# Editing a minibinder against a phage-related integrase

The target is a phage-related integrase from the Burkholderia cepacia complex.

Target sequence: MATPIVSKTARDKLPPRREPYFARVQSGLYVGFRKLAEGDGTWIARRRNEAGKQEYKALGTLPSFDDAVKATLEWSKAADAVDVRTELTH

Starting binder sequence: MTADEKIVLVREIYYIEAGILEFIKRNSVSGKDRKKILEALDDLLIAKMQAMDDLGEEAEREAQ

Predicted complex (target, then binder):
């Protein structure tokens, strides 16, 4: 069962932990919610690059899952453009 | 960094994070100060996750 980070109610129920709870946005691209004590959390993006390595981006204290997904997609598009250029120029 | 150095890095970041979270709790840190500290914790988290990923990749190569 996928980790429920879509709604605020679901996120509020998550046990606090050090590692984010990741949900898949698309192949090789994830958005994570780091549930911290005191009811706060932060968002992290994770992307598998062309070399097969994981890359991470701190997204901050965005208000919603939708905002976090949008930020993740924007970051991924920029990062994918760099990877394509690197592959073509090597 | 060697694998041994990355193992130490992961362990030390874990304890640093624990100390920062305890500080927030003990001092009732709130508002924008809390937000800034939580965002700094994300940078530590990312460093820890990257080191853990690297260790996993090295272990897979050695197992093959």
């Amino acid at each position: 069962m996928a980790t429920p980070i879509v709604s605020k109610t679901a996120r509020d129920k998550l046990p606090p932990r050090r590692e984010p709870y990741f949900a898949r946005v698309q192949s090789g691209l994830y958005v994570g919610f780091r549930k911290l004590a005191e009811g706060d959390g932060t968002w992290i993006a994770r992307r598998r690059n062309e070399a097969g390595k994981q890359e991470y981006k701190a997204l901050g204290t965005l208000p919603s899952f939708d905002d976090a997904v949008k930020a993740t997609l924007e970051w991924s598009k920029a990062a994918d453009a760099v990877d394509v250029r690197t592959e073509l120029t090597h | 960094m060697t694998a041994d150095e990355k193992i130490v890095l992961v362990r030390e970041i874990y304890y640093i994070e624990a100390g920062i979270l305890e500080f927030i709790k003990r001092n009732s840190v709130s508002g924008k100060d809390r937000k800034k500290i939580l965002e700094a914790l994300d940078d530590l988290l990312i460093a820890k996750m990257q080191a853990m990923d690297d260790l996993g990749e090295e272990a897979e190569r050695e197992a093959q």

All structures and binding changes here are computed predictions, not measurements.

## 1. What does Glu57Ile do to the starting design?

Predicted binding is about the same, so the starting design remains the parent. Binder Glu57 forms a salt bridge with target Lys53, whereas isoleucine finds no lasting partner. That bridge appears dispensable.

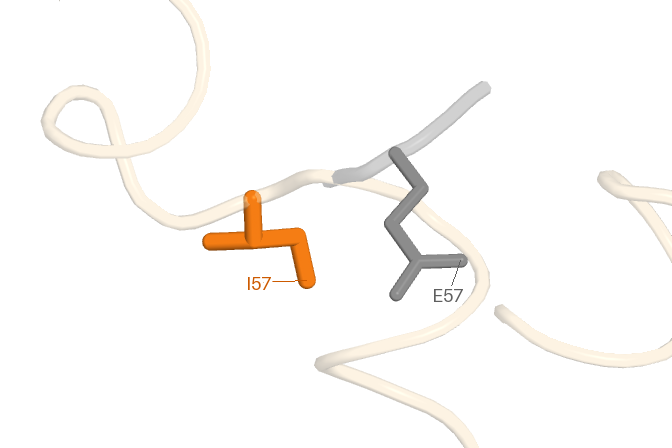
Glu57Ile, with the parent overlaid on the new pose, the old side chain gray and the new orange; target residues, blue elsewhere, are too distant to draw. Each close-up shows one of several predicted models, with close polar atoms joined by dashes; the text goes by what most predictions agree on, which may be fewer bonds.

## 2. How does Val29Pro fare?

The mutant comes out ahead in the prediction and becomes the parent. Neither residue holds a target contact, but proline may stiffen this binder loop. Nearby, binder Arg34 trades its salt bridge with target Asp40 for hydrogen bonds to the backbone of target Glu38 and Asp40.

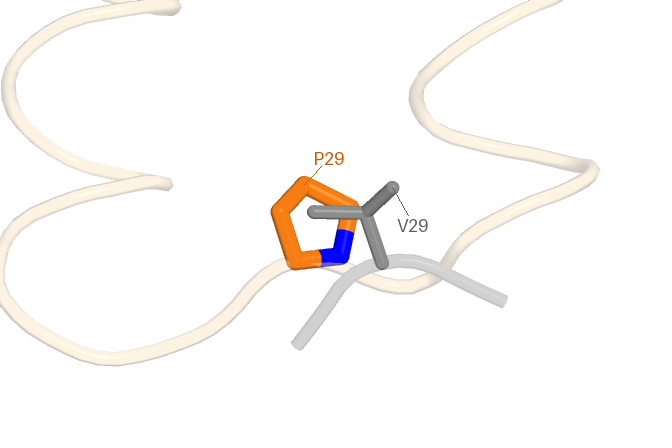
Val29Pro, with no target residue near enough to show.

## 3. What follows from Ala18Ser/Ser28Lys/Lys48Arg?

Predicted affinity rises, and all three edits are kept. The old residues only graze the target. Now binder Ser18 hydrogen-bonds to target Arg18, while binder Lys28 and Arg48 form salt bridges with target Glu38 and Glu19, respectively. Together these gains may outweigh placing Arg48 near the target's positive Arg18.

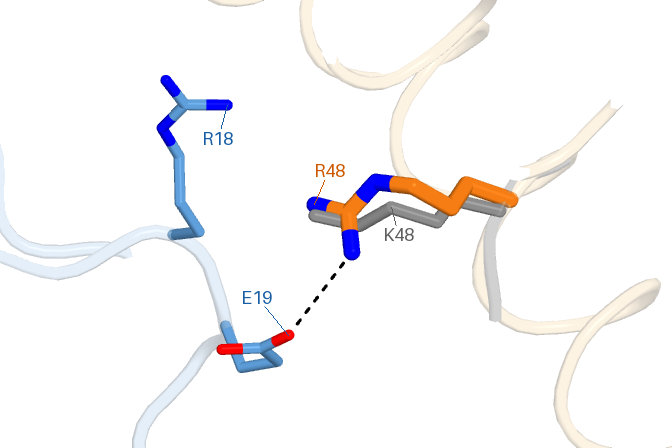
Lys48Arg beside target Arg18 and Glu19.

## 4. What happens with Leu41Phe?

Predicted affinity holds level, and the parent stays. Leucine on the binder's second helix rests against target Arg34, and the larger ring also reaches target Arg18. Losses elsewhere, including binder Glu17's salt bridge to target Arg34, may cancel that gain.

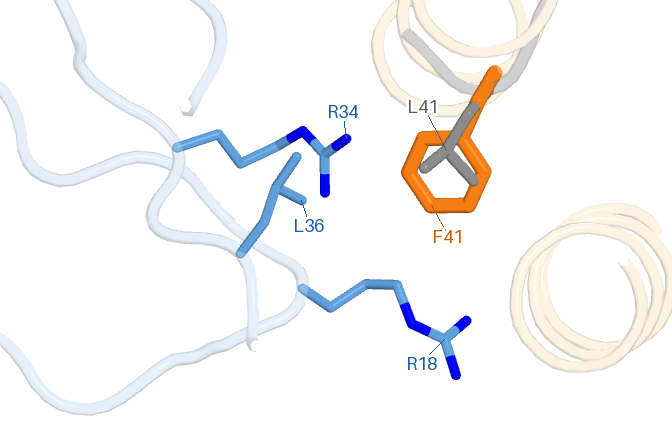
Leu41Phe among target Arg18, Arg34 and Leu36.

## 5. How does Arg34Lys/Leu41Ala compare with the parent?

Predicted binding is weaker, so both edits are dropped. Binder Arg34 hydrogen-bonds to the target's loop backbone, but lysine, lacking arginine's broad array of donors, only brushes target Gly39. Binder Ala41 gives up most of leucine's contact with target Arg34. Either loss could matter.

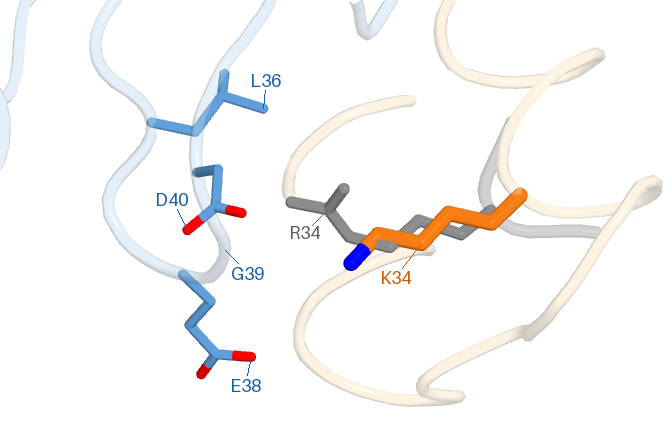
Arg34Lys near target Leu36, Glu38, Gly39 and Asp40.

## 6. What comes of Asp4Ile/Ser18Ala?

The prediction is essentially unchanged, and the parent is retained. Binder position 4 has no lasting target contact either way. Alanine removes binder Ser18's hydrogen bond to target Arg18, but binder Tyr14 gains one to that residue, perhaps compensating.

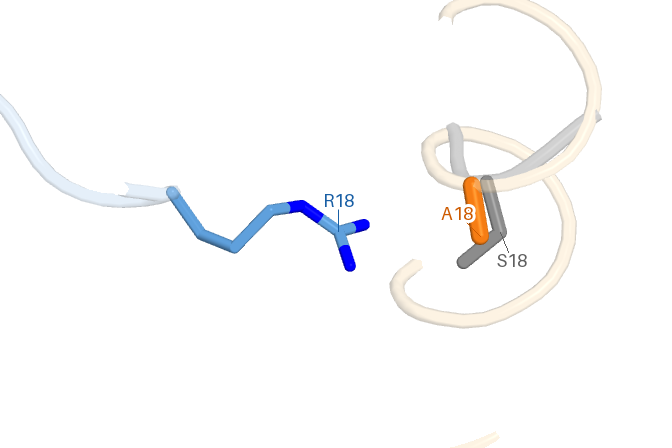
Ser18Ala next to target Arg18.

## 7. Where does Leu21Phe/Arg34Pro land?

It comes out far behind in the prediction. Binder Phe21 keeps leucine's contact with target Arg18 and adds target Leu36. However, Pro34 loses the binder's hold on the target loop backbone, and binder Lys28 loses its salt bridge. Proline cannot donate arginine's hydrogen bonds and may also disturb the second helix.

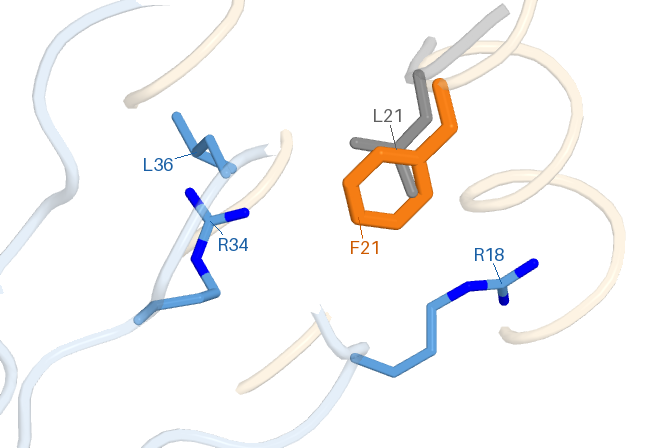
Leu21Phe with target Arg18, Arg34 and Leu36.

## 8. What is the effect of Tyr14Lys/Leu45Glu/Glu57Val?

Predicted affinity falls sharply. Binder Lys14 replaces a backbone hydrogen bond to target Arg18 with a close approach of like charges. Binder Glu45 forms a salt bridge with target Arg34 but loses leucine's contact with target Ile44, putting charge on a largely nonpolar patch. Val57 loses the bridge to target Lys53, which seemed dispensable earlier, so the other edits are likelier causes.

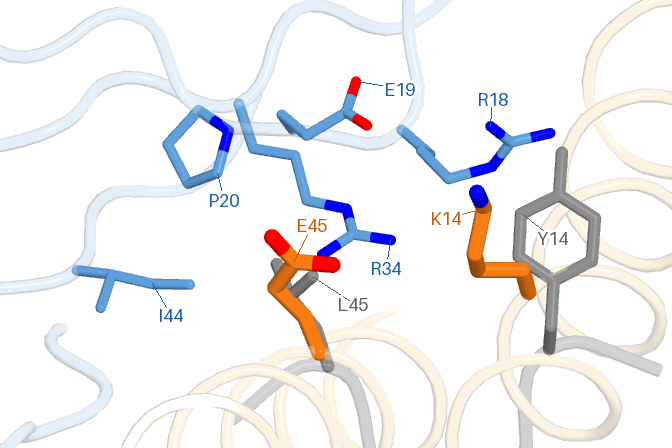
Leu45Glu and Tyr14Lys amid target Arg18, Glu19, Pro20, Arg34 and Ile44.

## 9. How does Leu41Ile/Met49Phe/Gln50Lys turn out?

The modelled interface deteriorates. Binder Phe49 adds target Glu19 to methionine's contacts with target Pro20 and Tyr56, and binder Lys50 settles against that tyrosine. But binder Ile41 hardly reaches target Arg34, and binder Ile46 parts from target Ile44. The new shapes may fit less well despite the added contacts.

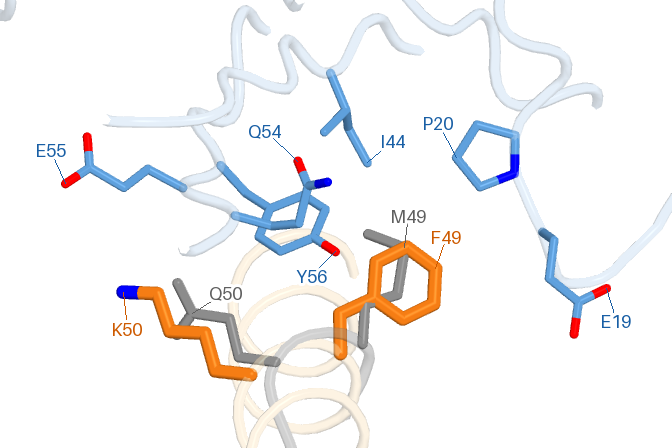
Met49Phe and Gln50Lys near target residues including Glu19, Pro20 and Tyr56.

## 10. What does Arg34Lys/Arg48Asn bring?

Predicted binding is much weaker. Binder Lys34 again fails to reproduce arginine's bonds to the target backbone. Binder Asn48 exchanges the salt bridge with target Glu19 for a hydrogen bond to target Arg18, while binder Tyr14 and Ser18 lose theirs to that arginine. Disturbing both target loops may explain the size of the drop.

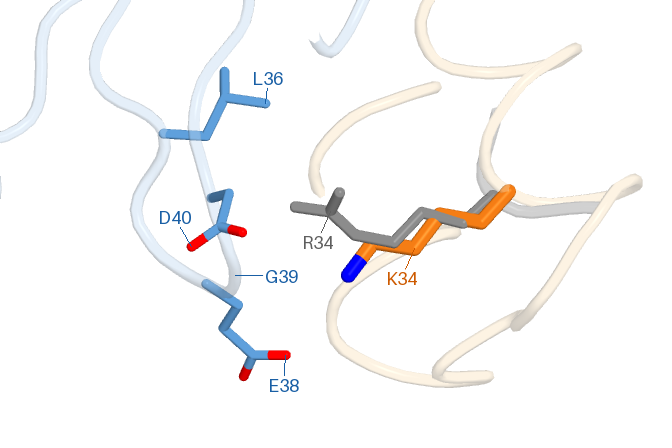
Arg34Lys alongside target Leu36, Glu38, Gly39 and Asp40.

## 11. What about Leu45Pro?

The modelled interface deteriorates severely. Binder Leu45 spans target Pro20, Arg34 and Ile44, while proline reaches only the arginine. Besides giving up nonpolar contact, proline probably distorts the middle of the second helix.

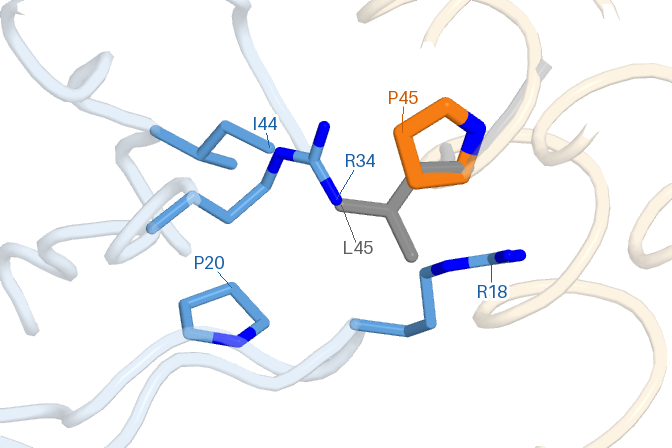
Leu45Pro facing target Arg18, Pro20, Arg34 and Ile44.

## 12. How does Leu41Gln/Glu58Ile perform?

Predicted binding is stronger, making this mutant the parent. Binder Gln41 lies against target Arg34 as leucine did, and its amide adds a hydrogen bond, although binder Glu17 loses its bridge to that arginine. The new bond plausibly helps, but Glu58Ile could also contribute despite making no lasting target contact.

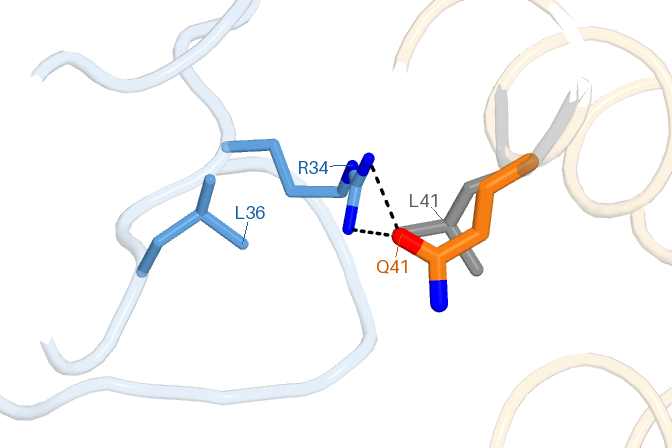
Leu41Gln beside target Arg34 and Leu36.

## 13. What results from Tyr15Asn/Gly56Arg?

Predicted affinity rises, and both edits pass into the parent. Neither binder position engages the target consistently, before or after, so the contacts do not explain the gain.

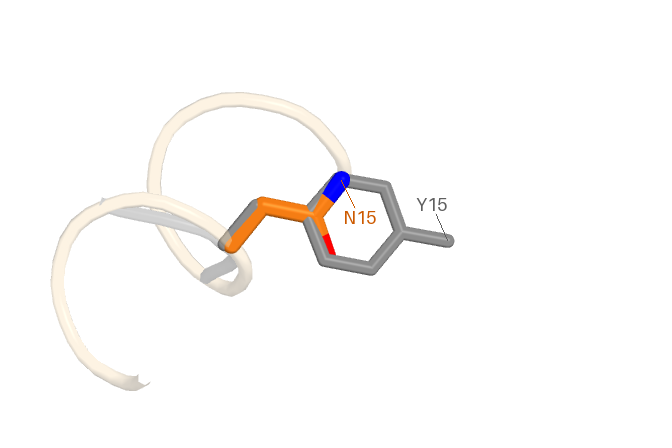
Tyr15Asn, with no target residue within drawing range.

## 14. How does Leu21Met/Asp42Thr fare?

This mutant falls far behind in the prediction. Binder Asp42 forms a salt bridge with target Arg34 and a hydrogen bond with target Thr42. The neutral replacement loses both, touching target Ile44 and Ala58. Losing the charge is a likely cause, though binder position 21 also shifts from target Arg18 to Leu36.

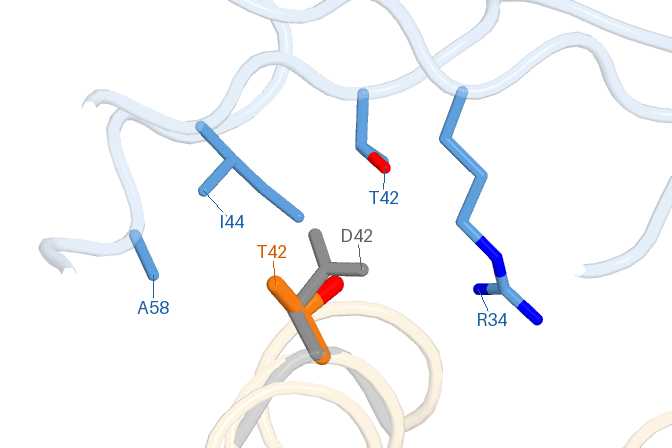
Asp42Thr among target Arg34, Thr42, Ile44 and Ala58.

## 15. What happens with Asp42Thr/Ile46Met?

Predicted affinity falls steeply. Threonine again removes binder Asp42's polar bonds. Binder Met46 keeps isoleucine's contacts with target Tyr56, Lys57 and Ala58 but misses target Ile44. The shared edit in this mutant and the previous one points to Asp42Thr, without isolating it.

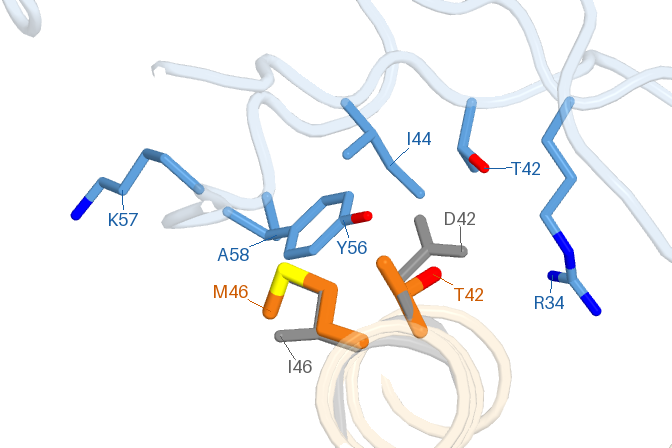
Ile46Met and Asp42Thr with target Arg34, Thr42, Ile44, Tyr56, Lys57 and Ala58.

## 16. What comes of Glu17Leu/Leu38Met/Ile46Tyr?

Predicted binding is far weaker. In the parent, binder Glu17 pairs with target Arg18, binder Leu38 rests on target Leu36 and Thr42, and binder Ile46 lies across the target's strands. The mutant cannot be placed reliably, so its contacts are unknown; lost charge pairing and crowding by tyrosine are only possibilities.

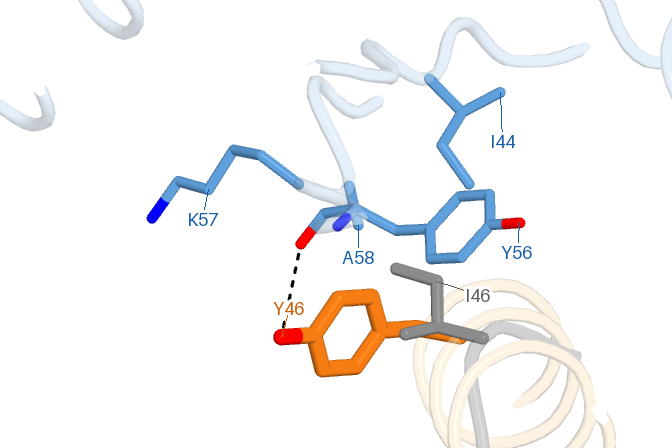
Ile46Tyr with target Ile44, Tyr56, Lys57 and Ala58.

## 17. What does Leu38Lys do?

The modelled interface deteriorates. Lysine preserves leucine's contacts with target Leu36 and Thr42 and hydrogen-bonds to the backbone of target Asp40. Binder Arg34 loses its own bond to that residue, suggesting that the two positive side chains compete.

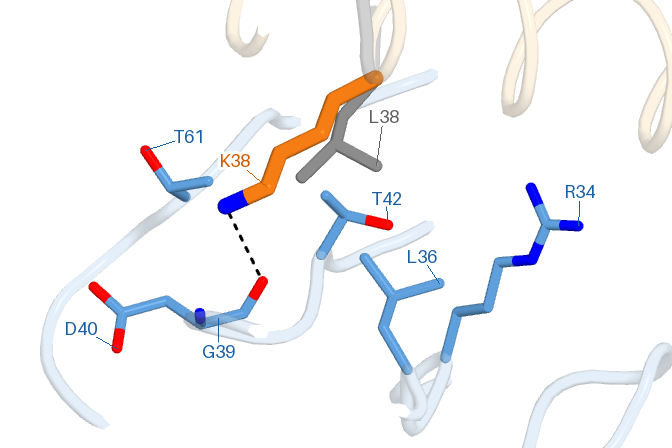
Leu38Lys near target residues including Leu36, Gly39, Asp40 and Thr42.

## 18. Where does Glu17Lys/Lys28Leu/Gln50Lys land?

The prediction puts it far behind the parent. Binder positions 17 and 28 lose their salt bridges to target Arg18 and Glu38, and position 50 swaps a hydrogen bond to target Gln54's backbone for contact with target Tyr56. Binder Tyr14 and Ser18 also release target Arg18, perhaps because the reversed charge at 17 repels it.

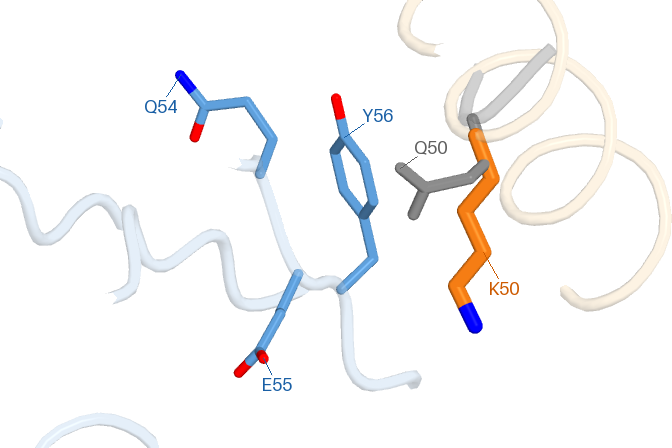
Gln50Lys beside target Gln54, Glu55 and Tyr56.

## 19. How does Leu45His compare with the parent?

Predicted binding weakens greatly. Histidine keeps leucine's contact with target Pro20 and hydrogen-bonds to target Arg34, but leaves target Ile44. Glutamate and proline here also lost Ile44, suggesting that this spot needs a nonpolar side chain that reaches it.

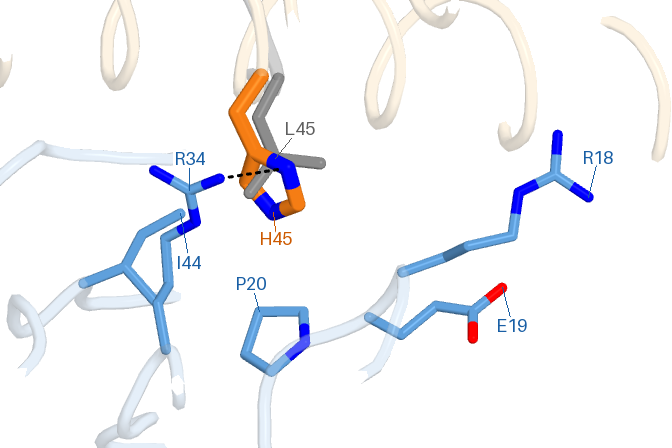
Leu45His amid target Arg18, Glu19, Pro20, Arg34 and Ile44.

## Which design is best overall?

Mutant 13 is, with far stronger predicted binding than the start and a confidently modelled interface. It carries Tyr15Asn/Ala18Ser/Ser28Lys/Val29Pro/Leu41Gln/Lys48Arg/Gly56Arg/Glu58Ile.

Final binder sequence: MTADEKIVLVREIYNIESGILEFIKRNKPSGKDRKKILEAQDDLLIARMQAMDDLREIAEREAQ

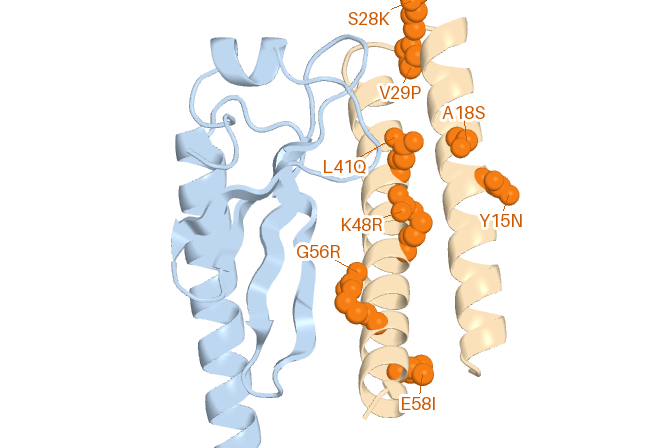
The final complex, with the target pale blue, the binder pale orange and the side chains changed from the start as orange spheres.

## What does this target want from a binder?

The predictions favor a helix that lays nonpolar side chains across the target's strands and adjoining loops. Binder Leu45, on target Pro20 and Ile44, has the clearest support, flanked by binder Leu38, Ile46 and Met49. Target Arg34 appears best served by an acid at binder position 42 and a side chain that reaches it from 41, such as glutamine.

At the target's loops, the predictions favor complementary charges and hydrogen bonds: binder Tyr14 and Glu17 by target Arg18, binder Arg48 by target Glu19, binder Lys28 by target Glu38, and binder Arg34 on the backbone of target Glu38 and Asp40. These preferences rest mostly on combined edits. Proline at binder loop position 29 helps on its own, while the salt bridge from binder Glu57 seems optional.

The predictions argue against proline or polar residues at binder position 45 and lysine at 38. Less directly, they disfavor replacing binder Arg34 or Asp42, or putting positive charge at 14 or 17. A new hydrogen bond or salt bridge need not help if it displaces an existing contact.